# Fitting a helical minibinder to NAD(P)H-quinone oxidoreductase subunit I

A surface that mixes exposed hydrophobic side chains, charges of both signs and accessible backbone poses an awkward chemical problem. A binder must cover the greasy parts while compensating any polar group that it takes away from water. The site studied here was such a surface, on an Asgard group protein annotated as NAD(P)H-quinone oxidoreductase subunit I, chloroplastic, and the binder was a 69-residue helical miniprotein. All structures and binding effects described are computed estimates that await experimental testing.

Target sequence, possibly a single domain: MSAVRKPITPKPARKREKVLVILQEQCKQCGLCIEFCPKNVLCLTDIYNRKGYHPVTACDIEACVNCEFCERICPDMAIFLADREEAREAYEEGALQEGTVIPEFELEKEKEKEKEKEEK

Starting binder sequence: GEEYLFRRVERVLEFKKLSPEEKKNLPKYIKYNIKKKVDFLKEIYKNLSGELKERFKKKYYRFLYKIFQ

Structure prediction before any mutation:
């Protein structure tokens, strides 16, 4: 009988996931991130922030591919990719800056509500 | 252009004006974003030349001194 081989252990250190974060109170409606998003994830809202601008939001967050173009182009630091766990911690604890949207987390919340309704 | 460059600095300065206690209480995802923007501004500045670089230095000399220490 051949010798039994031990299973290979997993490689160390997993790669962290990132999520899109939008600080809508910092957005000045320049439109650059919308124009340069290769997946057309972003659009302007029709609401006003405290500075009088229509901030950006994600109209199609599921299309986002974490390319970071929006983060690099935004002159106002209003849109960027953050570590998912750190963003989740702040989201769960209510520690987000005023006017912060994390579209992926909002979508998750929306889907959970829909699932709960259908289970009845 | 120049308008967007100066706006990037002004947004970083808003965060740097916070008290030490307020900075300590910033969430990690915000702190990391600020660090990335400072690093990006350093790269932009190193690649600036001509009149724009001189105007930038004149307006933001204290900021430059601090981030390039």
């Amino acid at each position: 009988m051949s010798a039994v081989r031990k299973p290979i252990t997993p490689k160390p250190a997993r790669k962290r996931e990132k999520v899109l974060v939008i600080l809508q109170e910092q957005c000045k409606q320049c439109g650059l991130c919308i124009e340069f998003c290769p997946k057309n994830v972003l659009c302007l809202t029709d609401i006003y922030n405290r500075k009088g601008y229509h901030p950006v939001t994600a109209c199609d967050i599921e299309a986002c591919v974490n390319c970071e173009f929006c983060e690099r182009i935004c002159p106002d630091m209003a849109i960027f990719l953050a570590d998912r766990e750190e963003a989740r911690e702040a989201y769960e604890e209510g520690a987000l800056q005023e006017g912060t949207v994390i579209p992926e987390f909002e979508l998750e919340k929306e889907k959970e509500k829909e699932k709960e309704k259908e289970e009845k | 252009g120049e308008e967007y460059l100066f706006r990037r600095v002004e947004r970083v300065l808003e965060f740097k004006k916070l008290s030490p206690e307020e900075k300590k209480n910033l969430p990690k995802y915000i702190k990391y974003n600020i660090k990335k923007k400072v690093d990006f501004l350093k790269e932009i500045y190193k690649n600036l030349s001509g009149e724009l670089k001189e105007r930038f230095k004149k307006k933001y000399y204290r900021f430059l001194y601090k981030i390039f220490q």

In the starting model, the binder's helix 1 lay against the target loop containing Pro75, Asp76 and Met77. Helix 3 reached from the target's Glu71 and Arg72 across to the strands bearing Val21, Leu23 and Phe80. Each variant was built on, and compared with, the baseline, meaning the best design up to that point.

## R11N+N25K+I34V

With R11N+N25K+I34V, predicted binding improved. In helix 1, the binder's Arg11 had formed a salt bridge with target Asp76 and rested against Met77, but it also sat near the positive charge of target Lys28. Asn11 instead hydrogen-bonded to Asp76 and the backbone of Pro75, plausibly keeping a polar attachment without the repulsion.

Binder position 25, in helix 2, made no persistent contact before or after. In helix 3, Val34 lost the contact that isoleucine had made with target Met77, while Tyr29 shifted from target Phe80 toward Glu86 and Ala87. No substitution could be credited alone, and all three entered the baseline.

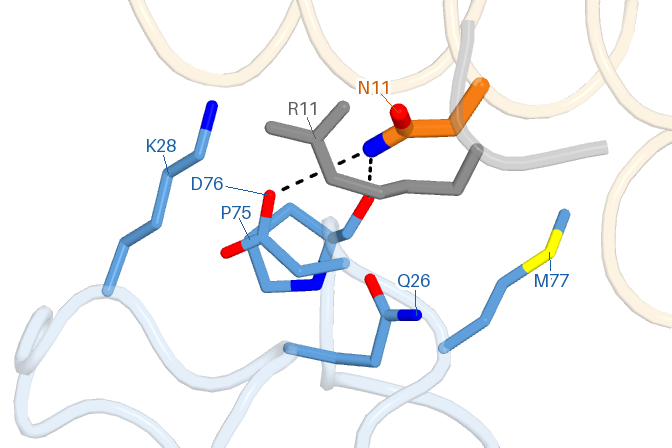
R11N near target Lys28, Pro75, Asp76 and Met77, with the old side chain in gray, the new one in orange and target residues in blue. Throughout, dashed lines are the polar contacts of just the one model drawn; the text counts only contacts that most of the models share.

## K28E

The K28E variant's predicted affinity for the target decreased sharply. The binder's own Lys28, early in helix 3, had lain against target Glu86, and the variant could not be placed reliably on the target. Reversing the charge would put one carboxylate beside another, so repulsion was a reasonable inference. The baseline kept its lysine.

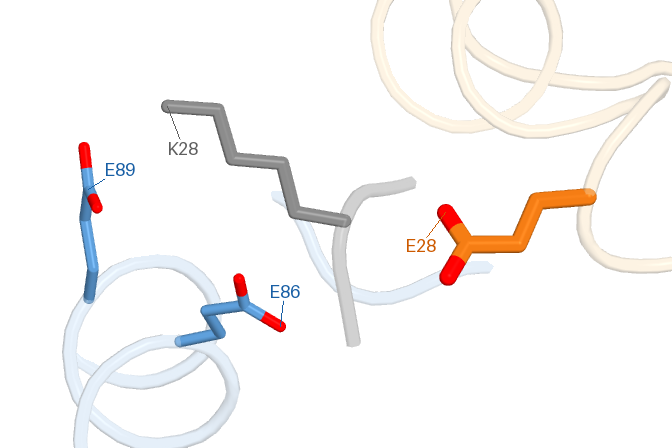
K28E laid onto the earlier design's pose, beside target Glu86 and Glu89.

## R7N+R8K+I30M

What R7N+R8K+I30M did to modelled binding was weaken it greatly. Binder Arg7 had formed a salt bridge with target Asp76, Arg8 had hydrogen-bonded to the backbone of target Ile73, and Ile30 had nestled among target Leu23, Phe80 and Gln97. No trustworthy complex emerged. Asparagine could not have preserved the salt bridge, but the damage could not be divided among the substitutions, and none was kept.

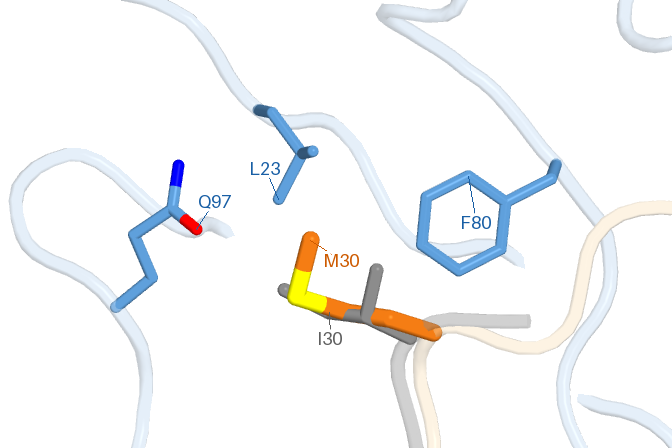
I30M with target Leu23, Phe80 and Gln97.

## R8I+V12I+I30L

For R8I+V12I+I30L, computed binding improved. In helix 1, Ile8 gave up arginine's hydrogen bond to the backbone of target Ile73 but stayed against Pro75, and binder Tyr4 picked up a bond to that same backbone. Ile12 settled against target Met77, which the shorter valine had only grazed. Both isoleucines thus offered hydrocarbon to nonpolar parts of the loop, a possible source of the gain.

In helix 3, Leu30 retained contact with target Phe80 and Gln97 but lost Leu23. The three substitutions were carried forward together, although a gain for a group does not show that every member helped.

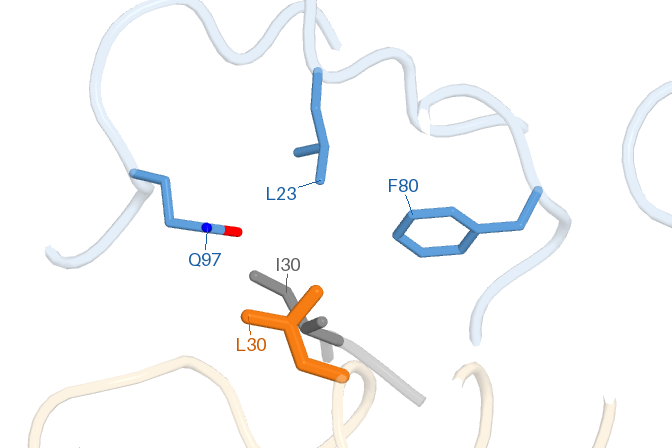
I30L beside target Leu23, Phe80 and Gln97.

## K37N

The K37N variant's expected affinity fell steeply. From helix 3, binder Lys37 had lain along target Met77 and donated hydrogen bonds to the backbone of Glu71, Arg72 and Cys74. Carbonyls at the end of a helix often lack partners, making them good acceptors for a lysine's ammonium group. Asparagine, neutral and shorter, probably could not serve them. The variant had no dependable binding arrangement and was dropped.

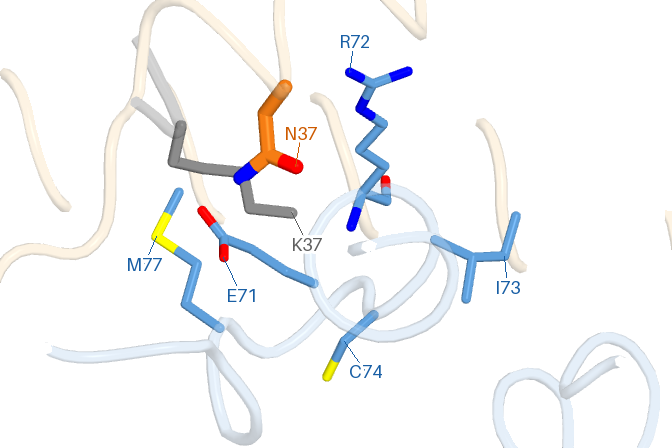
K37N with target Glu71, Arg72, Ile73, Cys74 and Met77.

## N11M+Y29N+K36V

The predicted effect of N11M+Y29N+K36V was to weaken binding severely. Methionine could not reproduce binder Asn11's hydrogen bonds to the target loop. Asparagine lacked the broad ring that binder Tyr29 had spread over target Val21, Phe80, Ala82 and Ala87, and valine could not replace binder Lys36's salt bridge to target Glu71. With the variant's placement unresolved, any of these losses might have mattered. The baseline stood.

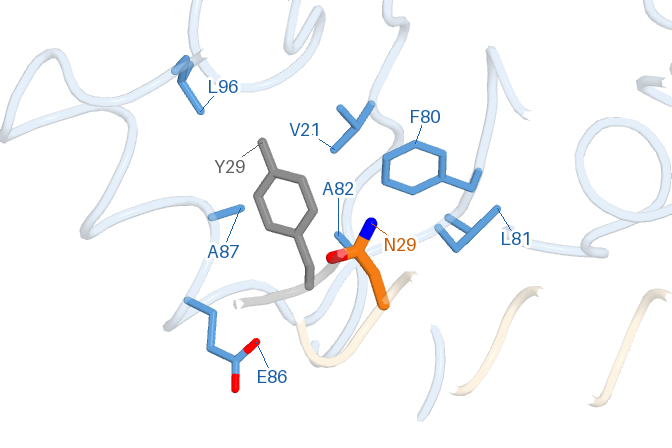
Y29N among target Val21, Phe80, Ala82, Glu86 and Ala87.

## R7Y

With R7Y, modelled binding suffered badly. Binder Arg7 had both touched target Pro75 and formed a salt bridge with Asp76, whereas Tyr7 kept only the proline contact. Aromatic rings often sit well on proline, but that was evidently insufficient here. Because this substitution came alone, it suggested that the charge pair was the valuable part of arginine's contribution. Arg7 was retained.

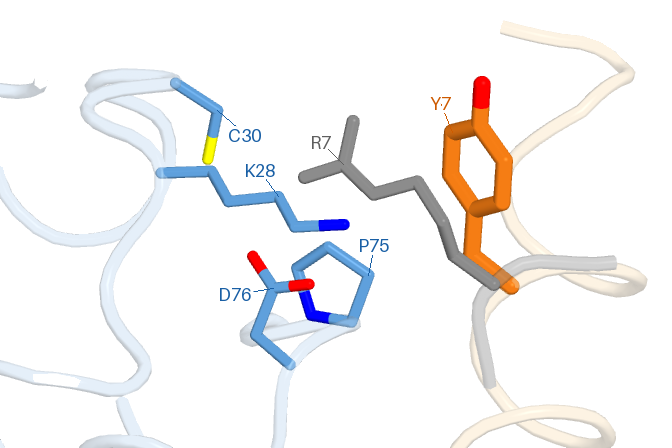
R7Y near target Lys28, Cys30, Pro75 and Asp76.

## I8E+K37Q+F40E

The I8E+K37Q+F40E variant's computed affinity dropped a long way. Binder Ile8 had covered target Pro75, Lys37 had held the target backbone, and Phe40 had leaned on target Arg72. Glu40 might in principle have paired with that arginine, but no credible complex was obtained. Losing Lys37 may have been enough, as with K37N, and a charge against the proline ring may have added to the cost. The set was discarded.

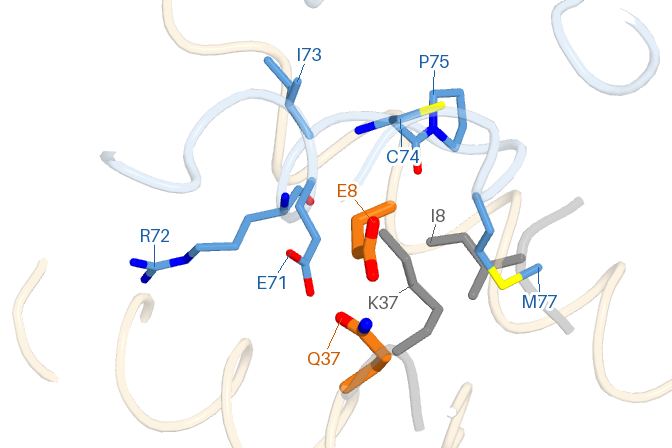
K37Q and I8E with target Glu71 through Pro75, and Met77.

## R7H+K28A+Y29T

What R7H+K28A+Y29T did to predicted binding was weaken it drastically. Histidine, short and mostly neutral, was unlikely to maintain binder Arg7's salt bridge with target Asp76. Alanine and threonine removed much of the helix 3 surface that had met target Glu86 and the patch around Phe80. These remained inferences because the binder's position was uncertain, and the baseline was unchanged.

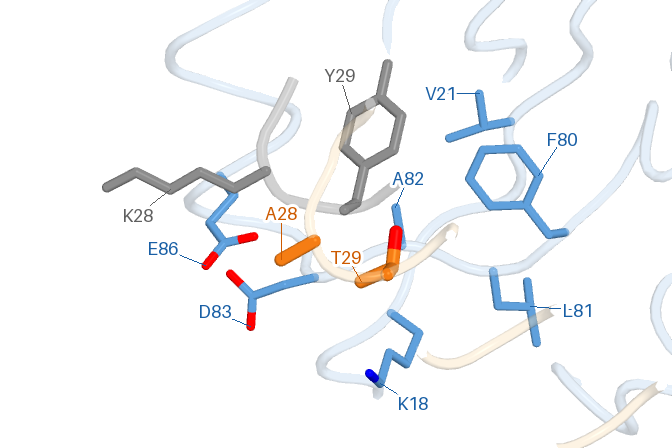
Y29T and K28A near target Val21, Phe80, Ala82 and Glu86.

## L26F+K28L+L30I

In the case of L26F+K28L+L30I, computed binding suffered heavily. Phe26, in the binder loop before helix 3, touched target Gln97 as leucine had. Leu28 spread beyond target Glu86 onto Phe80, Ala87 and Leu96, while Ile30 had no lasting contact. Binder Tyr29 left target Val21 and met Leu23 and Met77, and binder Pro27 lost target Ala90.

The pattern suggested that this end of the helix had shifted, perhaps because Leu28 competed for the hydrophobic patch. New nonpolar contacts need not help if they displace a better arrangement. The variant was set aside.

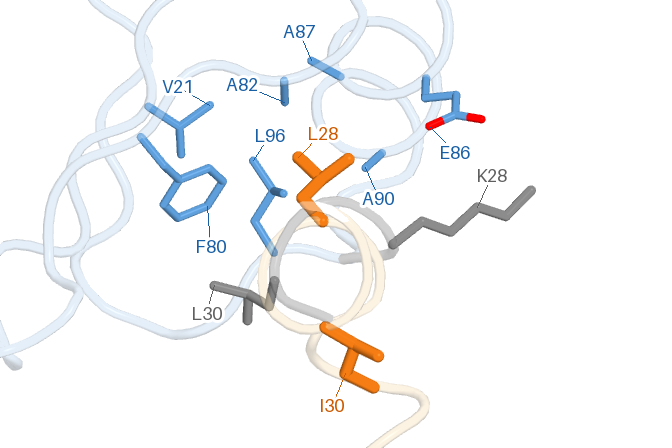
K28L and L30I, with the old binder laid onto the new pose, near target Phe80, Glu86, Ala87 and Leu96.

## F40L

The F40L variant's predicted affinity was roughly maintained. Leu40 in helix 3 rested on target Arg72 as phenylalanine had, suggesting that this contact did not require an aromatic ring. Binder Lys36 also came near the like charge of target Lys18. With no clear gain, Phe40 stayed in the baseline.

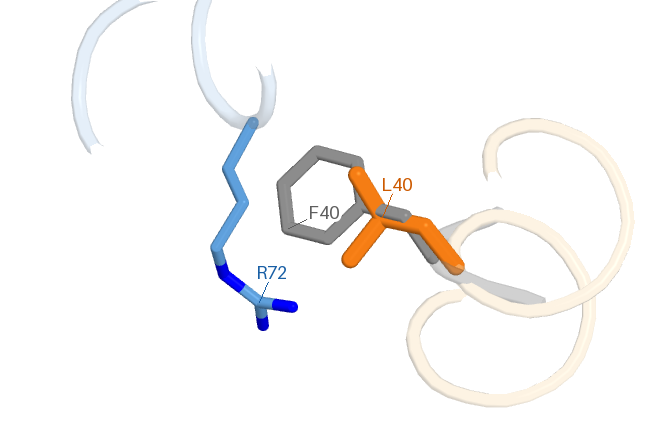
F40L beside target Arg72.

## N11Y+K37W+F40K

The modelled effect of N11Y+K37W+F40K was much weaker binding. Large rings replaced binder Asn11 and Lys37, both of which had hydrogen-bonded to the target backbone, and Lys40 would have brought a positive charge toward target Arg72. Crowding, lost bonds and repulsion were all plausible, but there was no reliable structure to distinguish them. Nothing was carried forward.

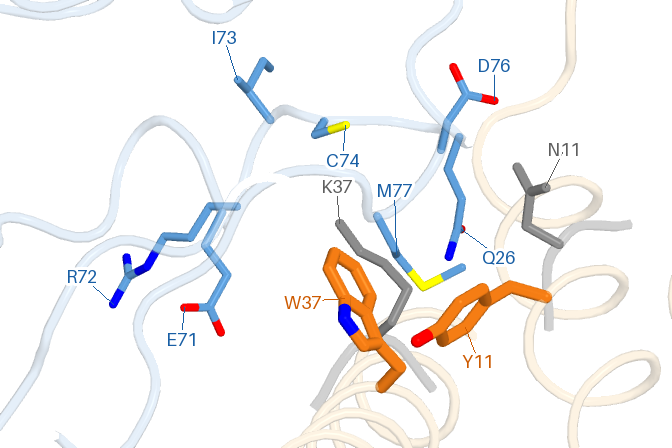
K37W and N11Y with target Glu71, Arg72, Cys74, Asp76 and Met77.

## N11E+N33T+F40E

With N11E+N33T+F40E, expected binding deteriorated sharply. Glu11 would have faced target Asp76 with a like charge and could not have donated asparagine's hydrogen bond to the Pro75 backbone. The other substitutions altered binder Asn33, which had touched target Phe80, and Phe40, which had covered target Arg72. The variant found no well-defined position, leaving the cause unsettled, and was not kept.

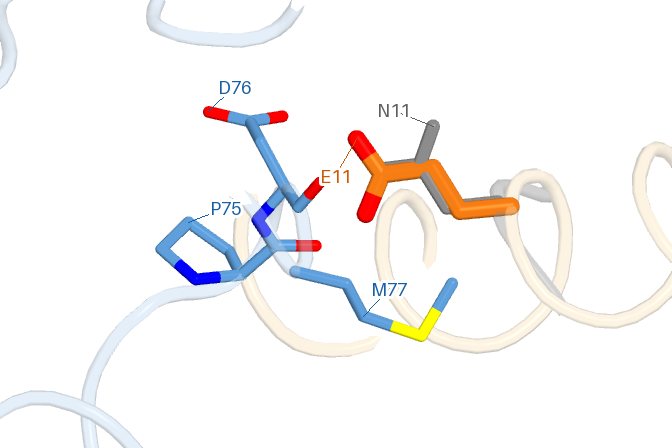
N11E laid onto the earlier design's pose, near target Pro75, Asp76 and Met77.

## Y29L+N33V+K36F

The Y29L+N33V+K36F variant's modelled affinity decreased greatly. All three substitutions made helix 3 more hydrophobic, yet no convincing complex resulted. Leucine may have covered the patch around target Phe80 less well than Tyr29, and valine changed a neighbouring contact on the same ring. Phenylalanine could supply neither Lys36's salt bridge to target Glu71 nor its hydrogen bond to the backbone of target Leu81. The baseline remained in place.

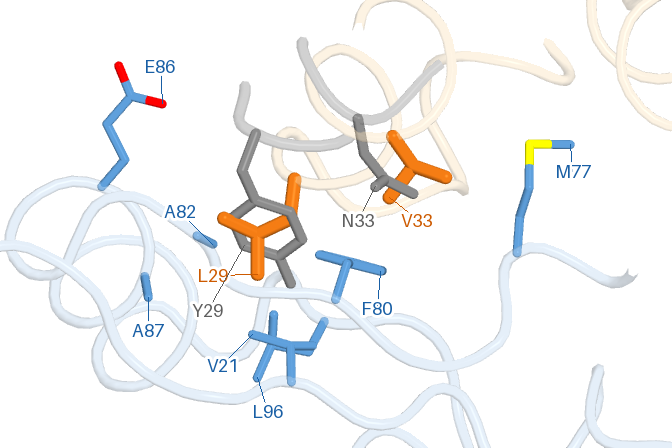
Y29L and N33V among target Val21, Met77, Phe80 and Ala82.

## K36N

What K36N did to computed binding was weaken it severely. Binder Lys36 had linked two parts of the target, the helix bearing Glu71 and the strand backbone at Leu81. Asparagine can donate hydrogen bonds, but this variant could not be positioned with any certainty. Polarity alone therefore seemed inadequate without lysine's reach and charge, and Lys36 was retained.

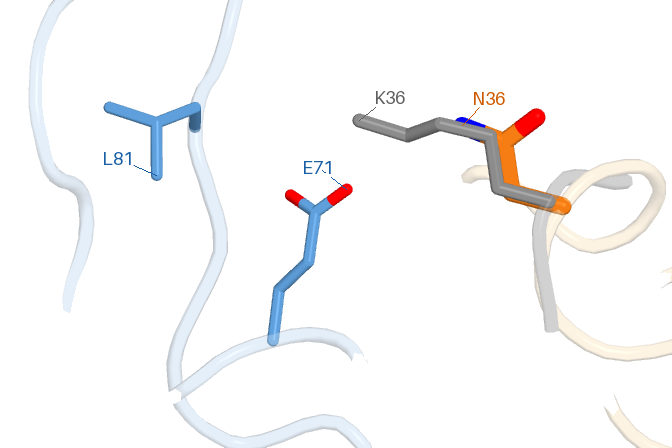
K36N laid onto the earlier design's pose, with target Glu71 and Leu81.

## L30I

With L30I alone, predicted binding improved. Binder Leu30 had touched target Phe80 and Gln97, whereas Ile30, the starting residue, met Leu23 and Gln97. Isoleucine branches closer to the backbone, and that shape may have suited the space beside Leu23 better.

The gain came even though binder Asn11, Lys28 and Tyr29 lost packing against target Asp76, Glu86 and Val21, respectively. It also implied that the poor result for L26F+K28L+L30I arose from the other substitutions or from the combination. Ile30 entered the baseline.

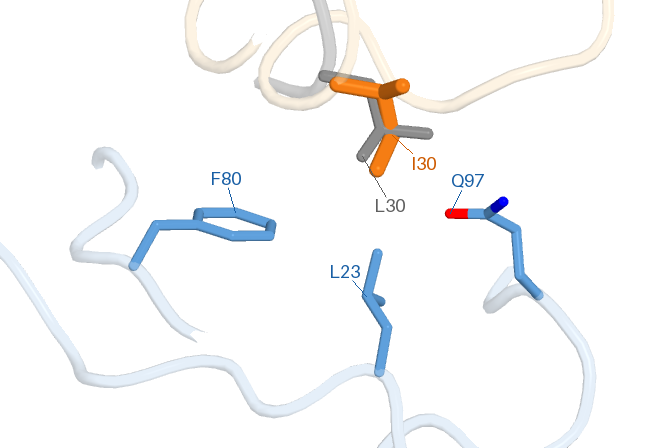
L30I with target Leu23, Phe80 and Gln97.

## K28Q+K37N+K53R

The K28Q+K37N+K53R variant's predicted affinity fell far below the baseline's. Binder Gln28 lay against target Glu86, which lysine had by now only brushed, and position 53 in helix 4 had no regular target contact in either form. Asn37 still touched target Met77 but lost the hydrogen bonds to the backbone of Glu71, Arg72 and Cys74. Given the result for K37N alone, that loss was the likeliest cause, despite a new bond from binder Tyr4 to the backbone of target Arg72. The variant was dropped.

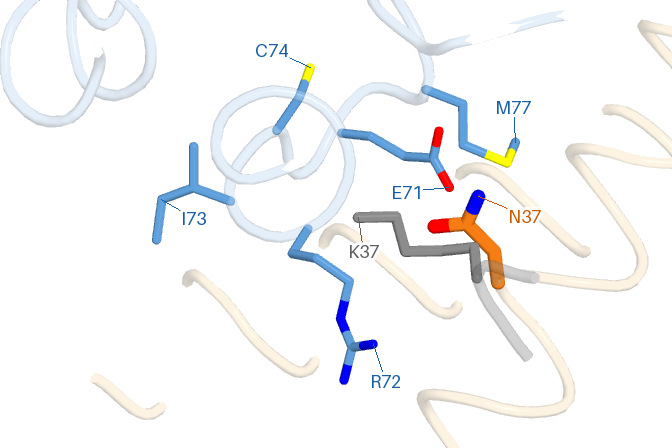
K37N near target Glu71, Arg72, Cys74 and Met77.

## The resulting design and what the target wants

The best design overall was the baseline reached with L30I, which was predicted to bind far better than the start and had a confidently modelled interface. Its net change was R8I+R11N+V12I+N25K+I34V.

Final binder sequence: GEEYLFRIVENILEFKKLSPEEKKKLPKYIKYNVKKKVDFLKEIYKNLSGELKERFKKKYYRFLYKIFQ

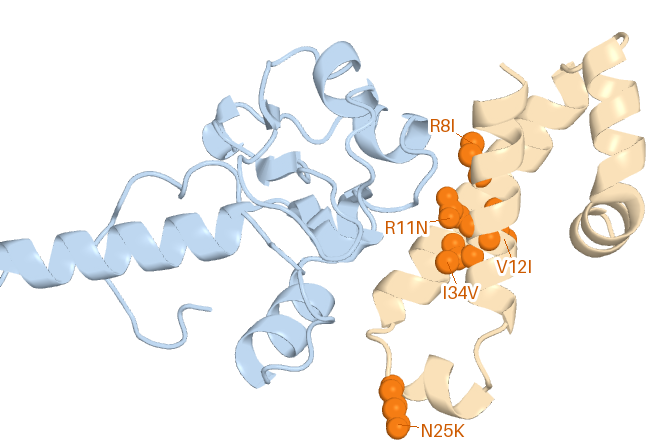
The final complex, with the target in pale blue, the binder in pale orange and side chains that differ from the start as orange spheres.

The predictions most clearly favored long, positive side chains at particular binder positions: Arg7 for target Asp76, Lys36 for target Glu71 and the Leu81 backbone, and Lys37 for the target backbone at Glu71, Arg72 and Cys74. They also preferred isoleucine to leucine at binder position 30, beside target Leu23, and accepted either phenylalanine or leucine at position 40, against target Arg72.

On the less direct evidence of combined substitutions, they favored a small, neutral hydrogen-bond donor at binder position 11, isoleucines at 8 and 12 against target Pro75 and Met77, and tyrosine at 29 over target Phe80 and Ala82. They disfavored an acid at binder position 28 near target Glu86, shorter neutral replacements for Lys36 or Lys37, and hydrophobic bulk added at the expense of a salt bridge to Glu71 or of Arg7's pairing with Asp76.